# Mutations in a minibinder against a C2 domain-containing protein

The target is a C2 domain-containing protein from Rhabditida.

Target sequence: MAIFNGTAKIRVIEARDLRPTEWSKRFNINSDQTVFLDSYVNVDCDEYHIGQTLTRPKTDTPVWNEDYEAEVHNGKALGFTVFHDCALPPDDFVANCRIPFDDLKLATSNDIWVDLEPHGQLHIVIELQGAVMEDTQDD

Starting binder sequence: YKFADDVSKRGKRNLRIFFRRVRRRVAEIRREYREEFGESGSEEELLEIIEDHIRYAVDKMKEHPEAYGLKDDHLDDAEEYLLEEVQ

Computed backbone of the complex, before any changes:
């Protein structure tokens, strides 16, 4: 298992092919209009919170273009979770992905569209300044 | 409320937010019920409405507990706590 130590610079650009949640479909009221998402992205490294984008209302193709910088200590993966911002708790899970640092290149721009589970894609840019090392437990 | 030892920092943050929002929603339900029914309302009916909302909210989180940094056991404990609190 590879671990990263250093600075991670993360840009959350946009998403596409997001699906409405089952909960939002169930509560569509008195309208022939398409149910859209009020979506935001929560950014984590392992079990630590990095940041949360602003909510982009009423769209299934949100554009955020928000930047985050984090100092990472023995990090294994970045996590990105798309939520629908609900008035009633909790916010609805829409989709997520996990990106191990081992999948990223150092000292360059990782400009990628990643698949979200269960549906959708997220466009992000990740720059890592630091070192990726093998977990020392096996060495 | 006391978190289990194995709740991560992310999970604790999400549960604190969740509890605050649920408590706020419960207060709104109580107010709305009294405005509609006044003194003719049923305490038992109001409690059932509140409990249904709590179970519903926890059920949504249980569909993807990892998205909140939580496990089913953590959510079971949270549900039990909230259901007792509103008694």
């Amino acid at each position: 298992m590879a671990i990263f130590n250093g600075t991670a610079k993360i840009r959350v650009i946009e998403a596409r092919d997001l699906r409405p949640t089952e909960w939002s479909k169930r509560f569509n009221i008195n309208s022939d209009q398409t149910v859209f998402l009020d979506s935001y992205v929560n950014v984590d490294c392992d079990e630590y919170h990095i940041g949360q984008t602003l909510t982009r209302p009423k769209t299934d193709t949100p554009v955020w273009n928000e930047d985050y910088e984090a100092e990472v200590h023995n990090g294994k993966a970045l996590g990105f979770t798309v939520f629908h911002d609900c008035a009633l708790p909790p916010d609805d899970f829409v989709a997520n992905c996990r990106i191990p640092f081992d999948d990223l290149k150092l000292a360059t721009s990782n400009d990628i569209w990643v698949d979200l589970e269960p549906h959708g894609q997220l466009h992000i840019v990740i720059e890592l300044q630091g070192a990726v090392m093998e977990d020392t437990q096996d060495d | 409320y006391k978190f289990a030892d194995d709740v991560s920092k992310r999970g604790k943050r999400n549960l604190r937010i969740f509890f605050r929002r649920v408590r706020r929603r419960v207060a709104e339900i109580r107010r709305e019920y009294r405005e509609e029914f006044g003194e003719s309302g049923s305490e038992e009916e109001l409690l059932e409405i509140i409990e249904d909302h709590i179970r519903y909210a926890v059920d949504k989180m249980k569909e993807h507990p990892e998205a909140y940094g939580l496990k089913d056991d953590h959510l079971d404990d949270a549900e039990e706590y909230l259901l007792e609190e509103v008694q």

All structures and binding outcomes described here are computed rather than measured.

## Trial 1: V to M at position 22

Binder V22, in helix 1, rests against target P89. Applied to the starting sequence, mutation to methionine is predicted to favor binding. M22 touches the same proline, so the gain may come from a longer, more flexible side chain fitting the ring better. This variant becomes the parent sequence.

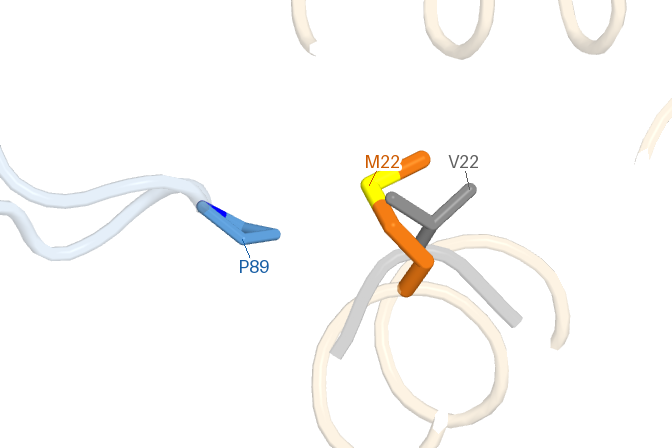
V to M at position 22 beside target P89, with the old side chain in gray, the new one in orange and the target in blue. Throughout, dashed lines are the polar contacts of just the one model drawn; a bond that most other predictions lack is treated as absent in the text.

## Trial 2: R to M at position 10 and R to Y at position 21

Both arginines lie in binder helix 1. R10 forms a salt bridge with target D44 and a backbone-to-backbone hydrogen bond with target E47. R21 pairs with the target's D91, lies against its P89 and hydrogen-bonds to its C86 backbone.

The variant's predicted affinity is far lower than that of the parent sequence. The binder cannot be placed reliably on the target, and this trial alone cannot divide the blame. Neither mutation is kept.

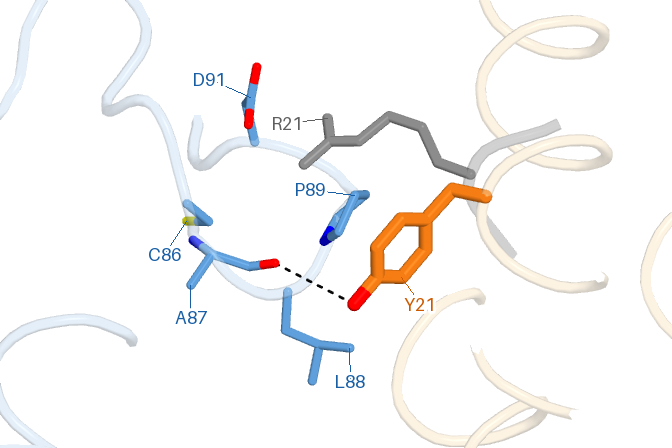
R to Y at position 21, with target C86, P89 and D91.

## Trial 3: R to Y at position 21

Here tyrosine replaces binder R21, the partner of target C86, P89 and D91, with no other change. This mutation strongly disfavors modelled binding. The binder sits differently, with Y21 against target F83, P90 and D91 and hydrogen-bonded to the D91 backbone. These contacts apparently cannot replace the salt bridge and the C86 bond, and this mutation could by itself account for trial 2. R21 stays.

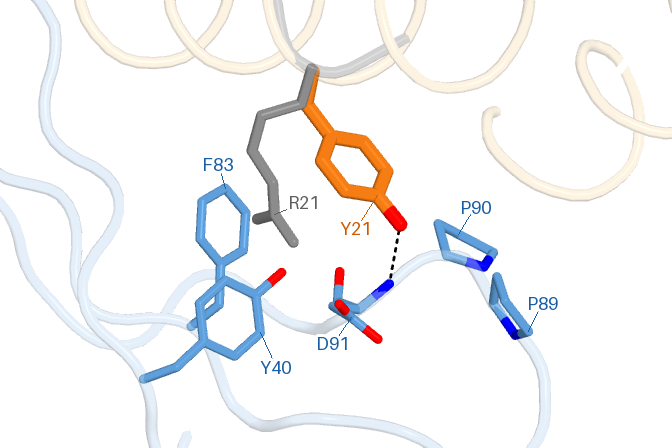
R to Y at position 21, with the old binder laid onto the new pose near target F83, P89, P90 and D91.

## Trial 4: K to I at position 9

Binder K9, at the start of helix 1, only grazes target E47. For predicted binding, mutation to isoleucine is essentially inconsequential. I9 lies against target Y48, but this added contact seems to be worth little, and the parent sequence is unchanged.

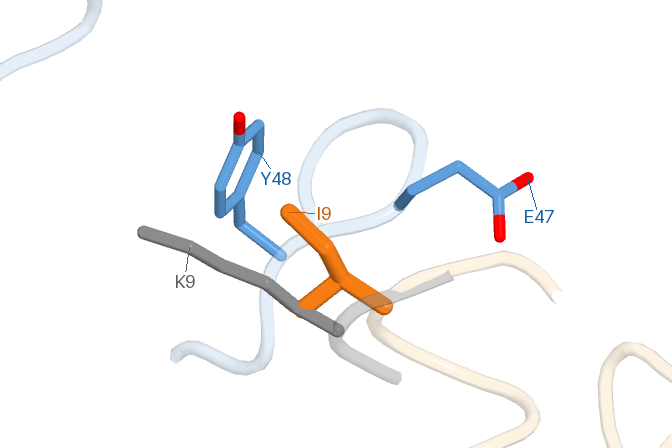
K to I at position 9, with target E47 and Y48.

## Trial 5: R to E at position 21

This mutation reverses the charge of the binder residue that pairs with target D91 and bonds to the target's C86 backbone. Computed affinity goes down. E21 keeps only the contact with target P89. Like tyrosine, glutamate lacks a positive charge to offer D91, which probably contributes to both losses. R21 is retained.

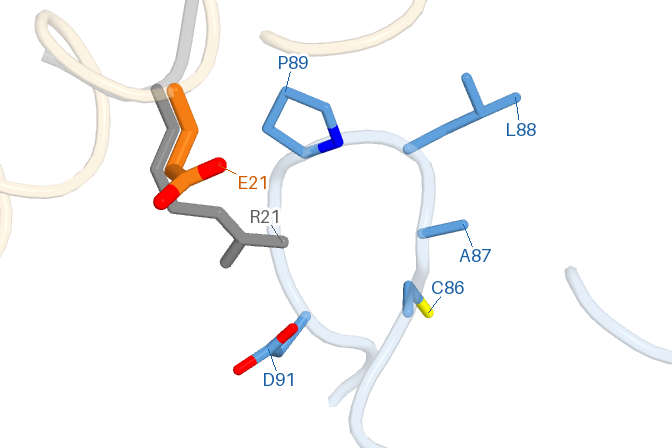
R to E at position 21, with target C86, P89 and D91.

## Trial 6: K to L at position 60

Binder K60, in helix 2, touches target W23 and P90, hydrogen-bonds to the P90 backbone and forms a salt bridge with target D92. Applied to the parent sequence, mutation to leucine strongly disfavors predicted binding. L60 still touches both rings but makes neither polar interaction, suggesting that the lysine's charged tip is what matters. The mutation is dropped.

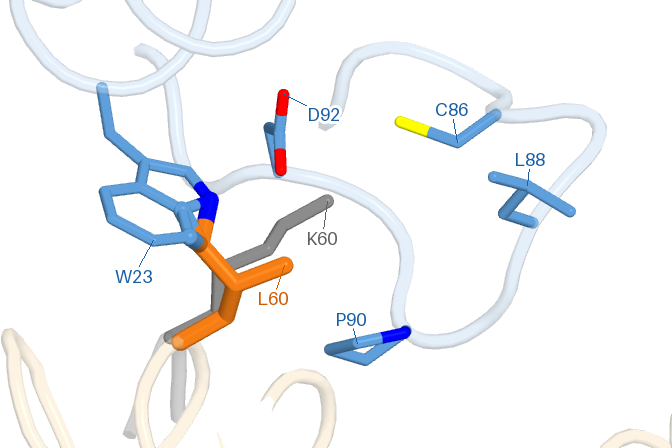
K to L at position 60, with target W23, P90 and D92.

## Trial 7: R to Y at position 10 and A to L at position 67

Binder R10 engages target D44 and E47, while binder A67, in the loop after helix 2, touches target F93. The variant's expected affinity is far below that of the parent sequence. No dependable bound arrangement emerges, so contacts cannot explain the loss. Either bulky replacement might be responsible, and neither is kept.

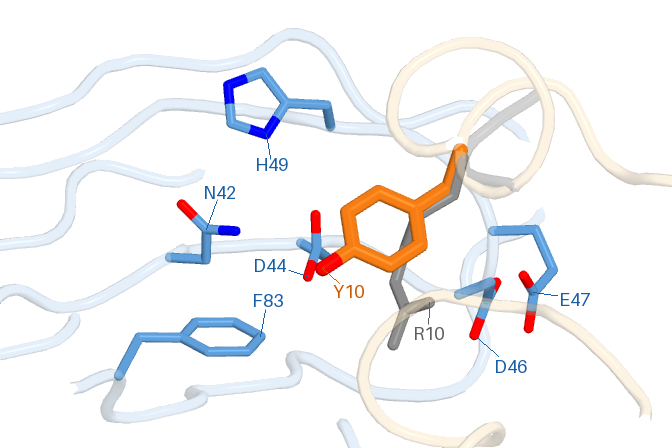
R to Y at position 10, with the variant laid onto the earlier design's pose near target D44, E47 and H49.

## Trial 8: S to Y at position 8

Binder S8, in the loop before helix 1, hydrogen-bonds to target E47. Tyrosine here has a roughly neutral influence on modelled binding. Y8 touches the glutamate without the hydrogen bond, so either that bond is minor or the ring makes up for it. S8 remains.

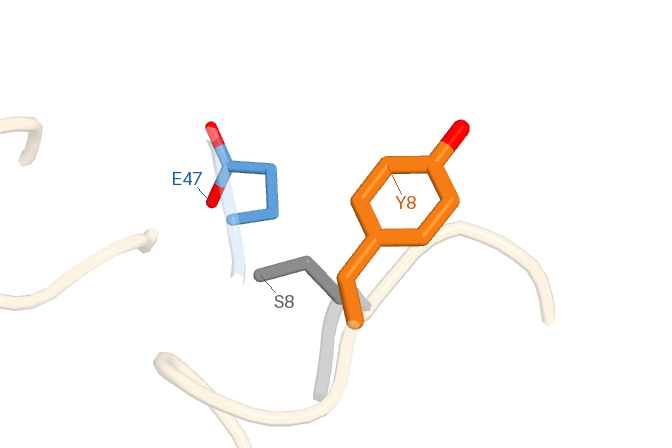
S to Y at position 8, with target E47.

## Trial 9: F to M at position 18 and Y to I at position 68

Binder F18, in helix 1, lies against target P89 and P90. Binder Y68, in the loop after helix 2, meets target F83 and hydrogen-bonds to the target's D91 backbone. For predicted binding, the pair of mutations is very harmful. The binder's placement becomes uncertain, and the loss of either aromatic ring could be the cause. Both mutations are discarded.

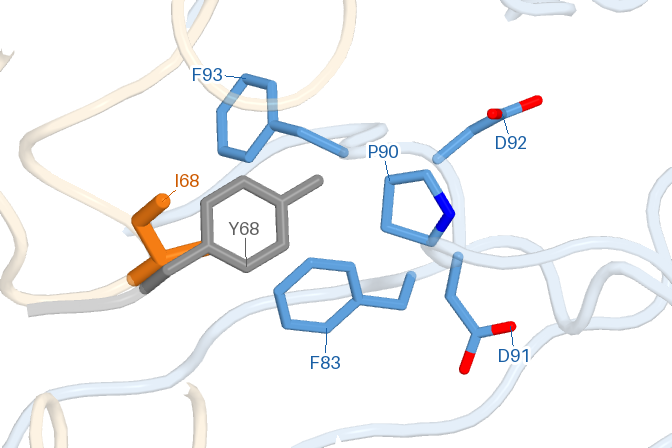
Y to I at position 68, with the variant laid onto the earlier design's pose near target F83, D91 and F93.

## Trial 10: Y to V at position 68

This trial changes only binder Y68, the partner of target F83 and D91. With valine, computed affinity falls sharply, and again no reliable complex results. A short, branched side chain can supply neither the ring nor the hydroxyl of tyrosine, a shortfall that may also apply to isoleucine in trial 9. Y68 stays.

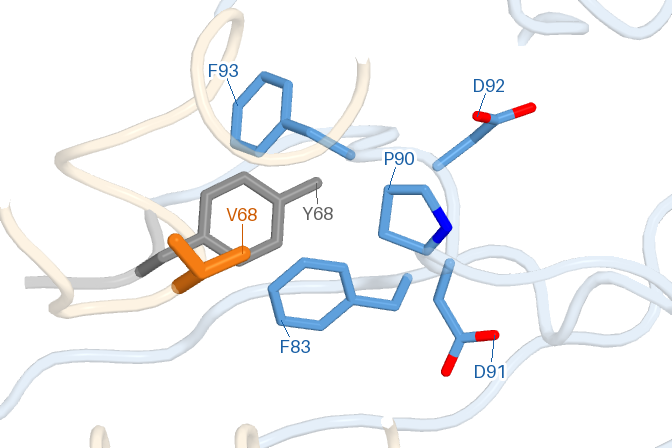
Y to V at position 68, with target F83, D91 and F93.

## Trial 11: K to P at position 9

Proline replaces binder K9, which makes only glancing contact with target E47. Applied to the parent sequence, the mutation is predicted to favor binding. P9 rests on target Y48, but isoleucine does so without benefit, so that contact alone is an unlikely explanation. Proline often suits the first turn of a helix and may steady the backbone beside target E47. P9 joins M22 in the parent sequence.

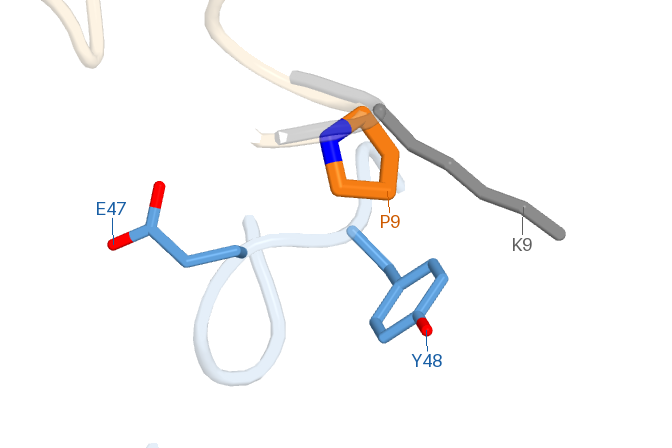
K to P at position 9, with target E47 and Y48.

## Trial 12: R to D at position 13

Binder R13, in helix 1, lies against target H49 and hydrogen-bonds to it. The aspartate variant's predicted affinity is lower than that of the parent sequence. D13 has no lasting contact with the target. It is probably too short to reach the histidine, and its charge may suit the nearby acidic surface poorly. R13 is retained.

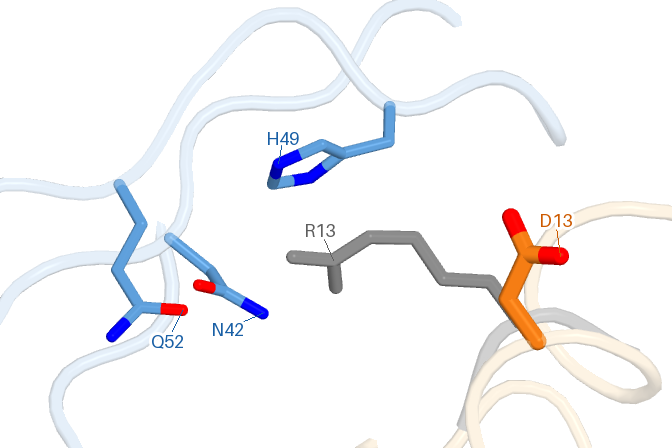
R to D at position 13, with target N42, H49 and Q52.

## Trial 13: R to N at position 10 and R to M at position 25

In the current parent sequence, R10 touches target D44 and makes both its salt bridge and its backbone bond with target E47. Binder R25, in helix 1, lies along target L88 and P89. Together, the mutations have about a neutral influence on modelled binding.

N10 loses the salt bridge but keeps the backbone bond and hydrogen-bonds to target D44, while M25 preserves the old packing. Neither positive charge appears essential, although opposing effects could cancel. The parent sequence is unchanged.

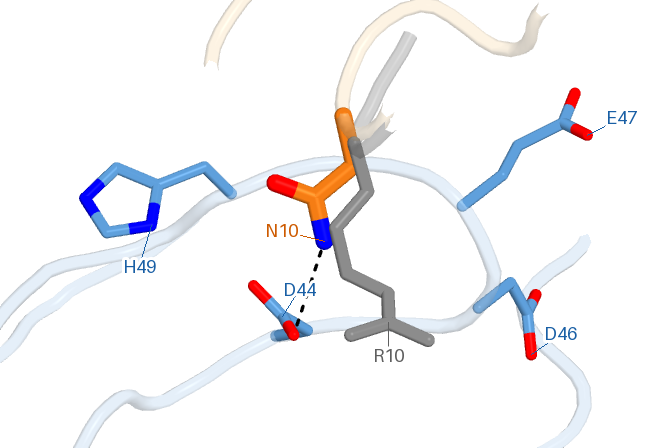
R to N at position 10, with target D44, D46, E47 and H49.

## Trial 14: D to N at position 59

Binder D59, in helix 2, just brushes target W23. For expected binding, mutation to asparagine makes little difference. N59 is equally peripheral, which probably explains why the charge matters so little. D59 remains.

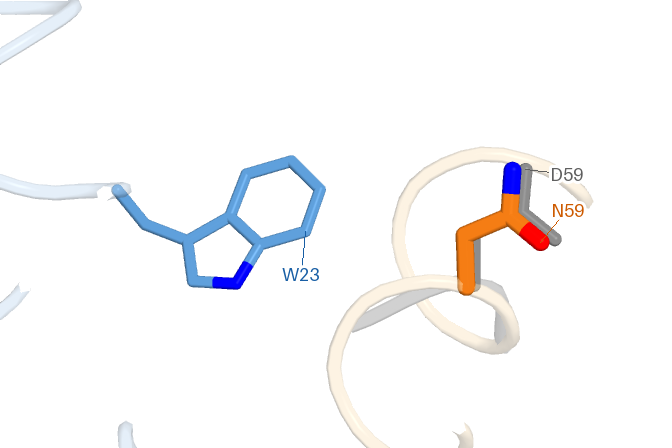
D to N at position 59, with target W23.

## Trial 15: M to I at position 61

Binder M61, in helix 2, sits against target P90. With isoleucine, computed affinity holds about steady. I61 keeps that contact, and binder Y68 gains a hydrogen bond to the target's F93 backbone without evident benefit. Either nonpolar side chain seems adequate, and M61 stays.

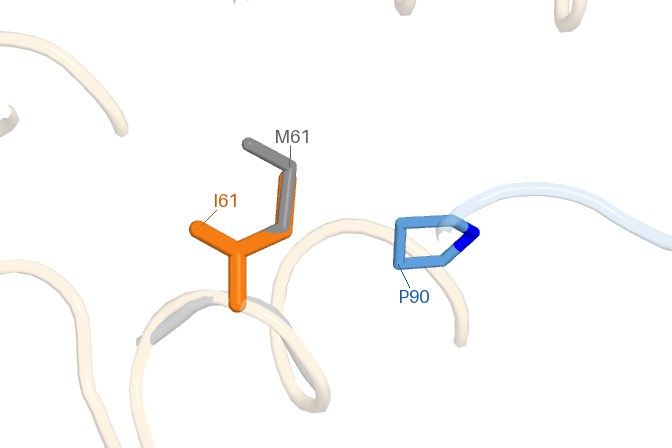
M to I at position 61, with target P90.

## Trial 16: R to H at position 10 and E to F at position 63

Binder R10 engages target D44 and E47, and binder E63, in helix 2, touches target W23. Applied to the parent sequence, the two mutations disfavor predicted binding.

H10 keeps the backbone bond but loses the salt bridge, and F63 touches target E22 and W23. Elsewhere, binder K60 loses its salt bridge with target D92. Trial 6 suggests that this indirect loss could matter, but neither mutation can be singled out. Both are dropped.

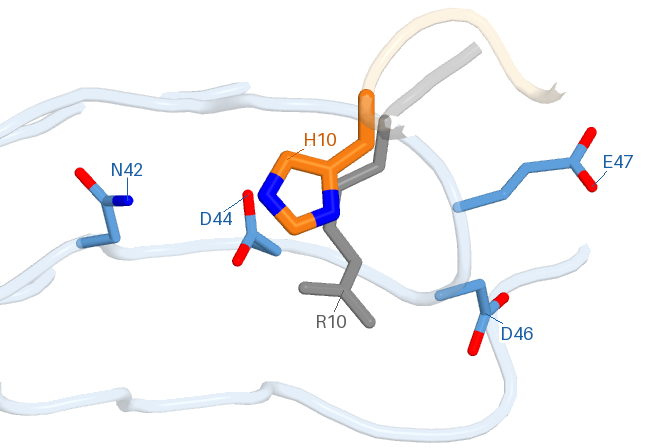
R to H at position 10, with target N42, D44, D46 and E47.

## Trial 17: A to G at position 57 and A to G at position 67

Binder A57, in helix 2, scarcely reaches target P89 and P90, while binder A67 rests on target F93. The variant's predicted affinity is higher than that of the parent sequence.

G57 remains marginal, and G67 only skims target T81, F83 and F93. Binder Y68, however, now lies against target F93 and hydrogen-bonds to its backbone. Extra room or flexibility may let the tyrosine settle more closely. The same bond brings no gain in trial 15, so the packing may matter more. Neither glycine is tested alone, and both are carried forward.

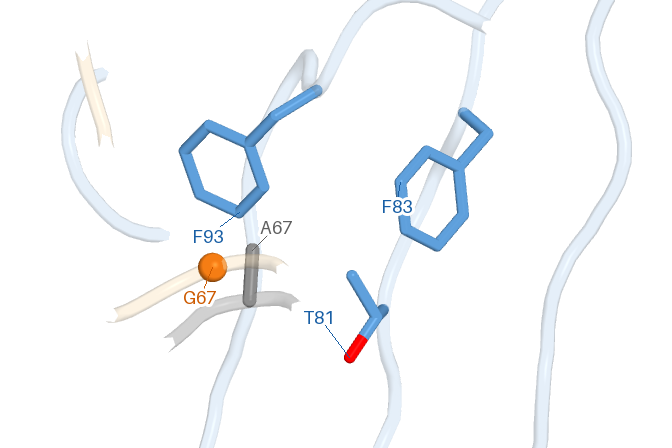
A to G at position 67, with target T81, F83 and F93.

## The final design

The best design combines V to M at position 22, K to P at position 9, and A to G at positions 57 and 67. It is predicted to bind far better than the starting sequence, and its interface is modelled with confidence.

Final binder sequence: YKFADDVSPRGKRNLRIFFRRMRRRVAEIRREYREEFGESGSEEELLEIIEDHIRYGVDKMKEHPEGYGLKDDHLDDAEEYLLEEVQ

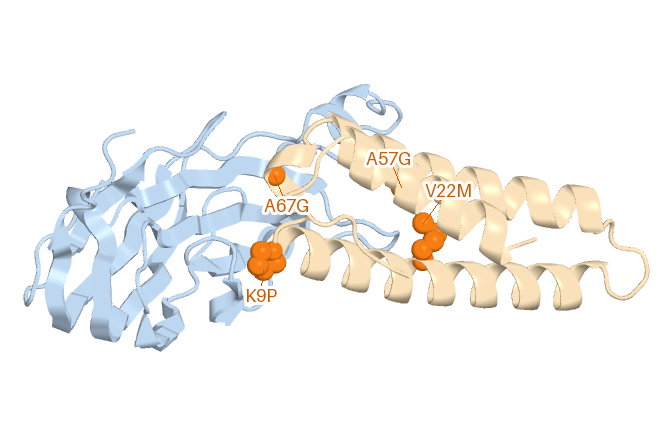
The whole final complex, with the target in pale blue, the binder in pale orange and the side chains that differ from the start as orange spheres.

## What this target wants from a binder

The predictions favor a binder that surrounds the target's C86 to F93 segment with polar anchors and nonpolar packing. The clearest anchors are binder R21 and K60, whose positive charges meet target D91 and D92, and binder Y68, whose ring meets target F83 and F93. All three also hydrogen-bond to the target backbone. Binder F18, M22 and M61 cover target P89 and P90, with methionine preferred over valine at position 22 and isoleucine tolerated at 61.

Along target D44 to H49, the predictions favor proline at binder position 9 and arginine at 13. Binder position 10 supplies a backbone bond, with arginine or possibly asparagine as its side chain. Glycines at binder positions 57 and 67 are favored as a pair, while positions 8, 25 and 59 appear tolerant of the mutations tried.

The predictions argue against removing the binder's positive charge at 21 or 60, placing an acid at 13 or 21, or replacing Y68 with a small branched residue. Bulky replacements at 10, 63 and 67 also warrant caution, although they are tested only in pairs.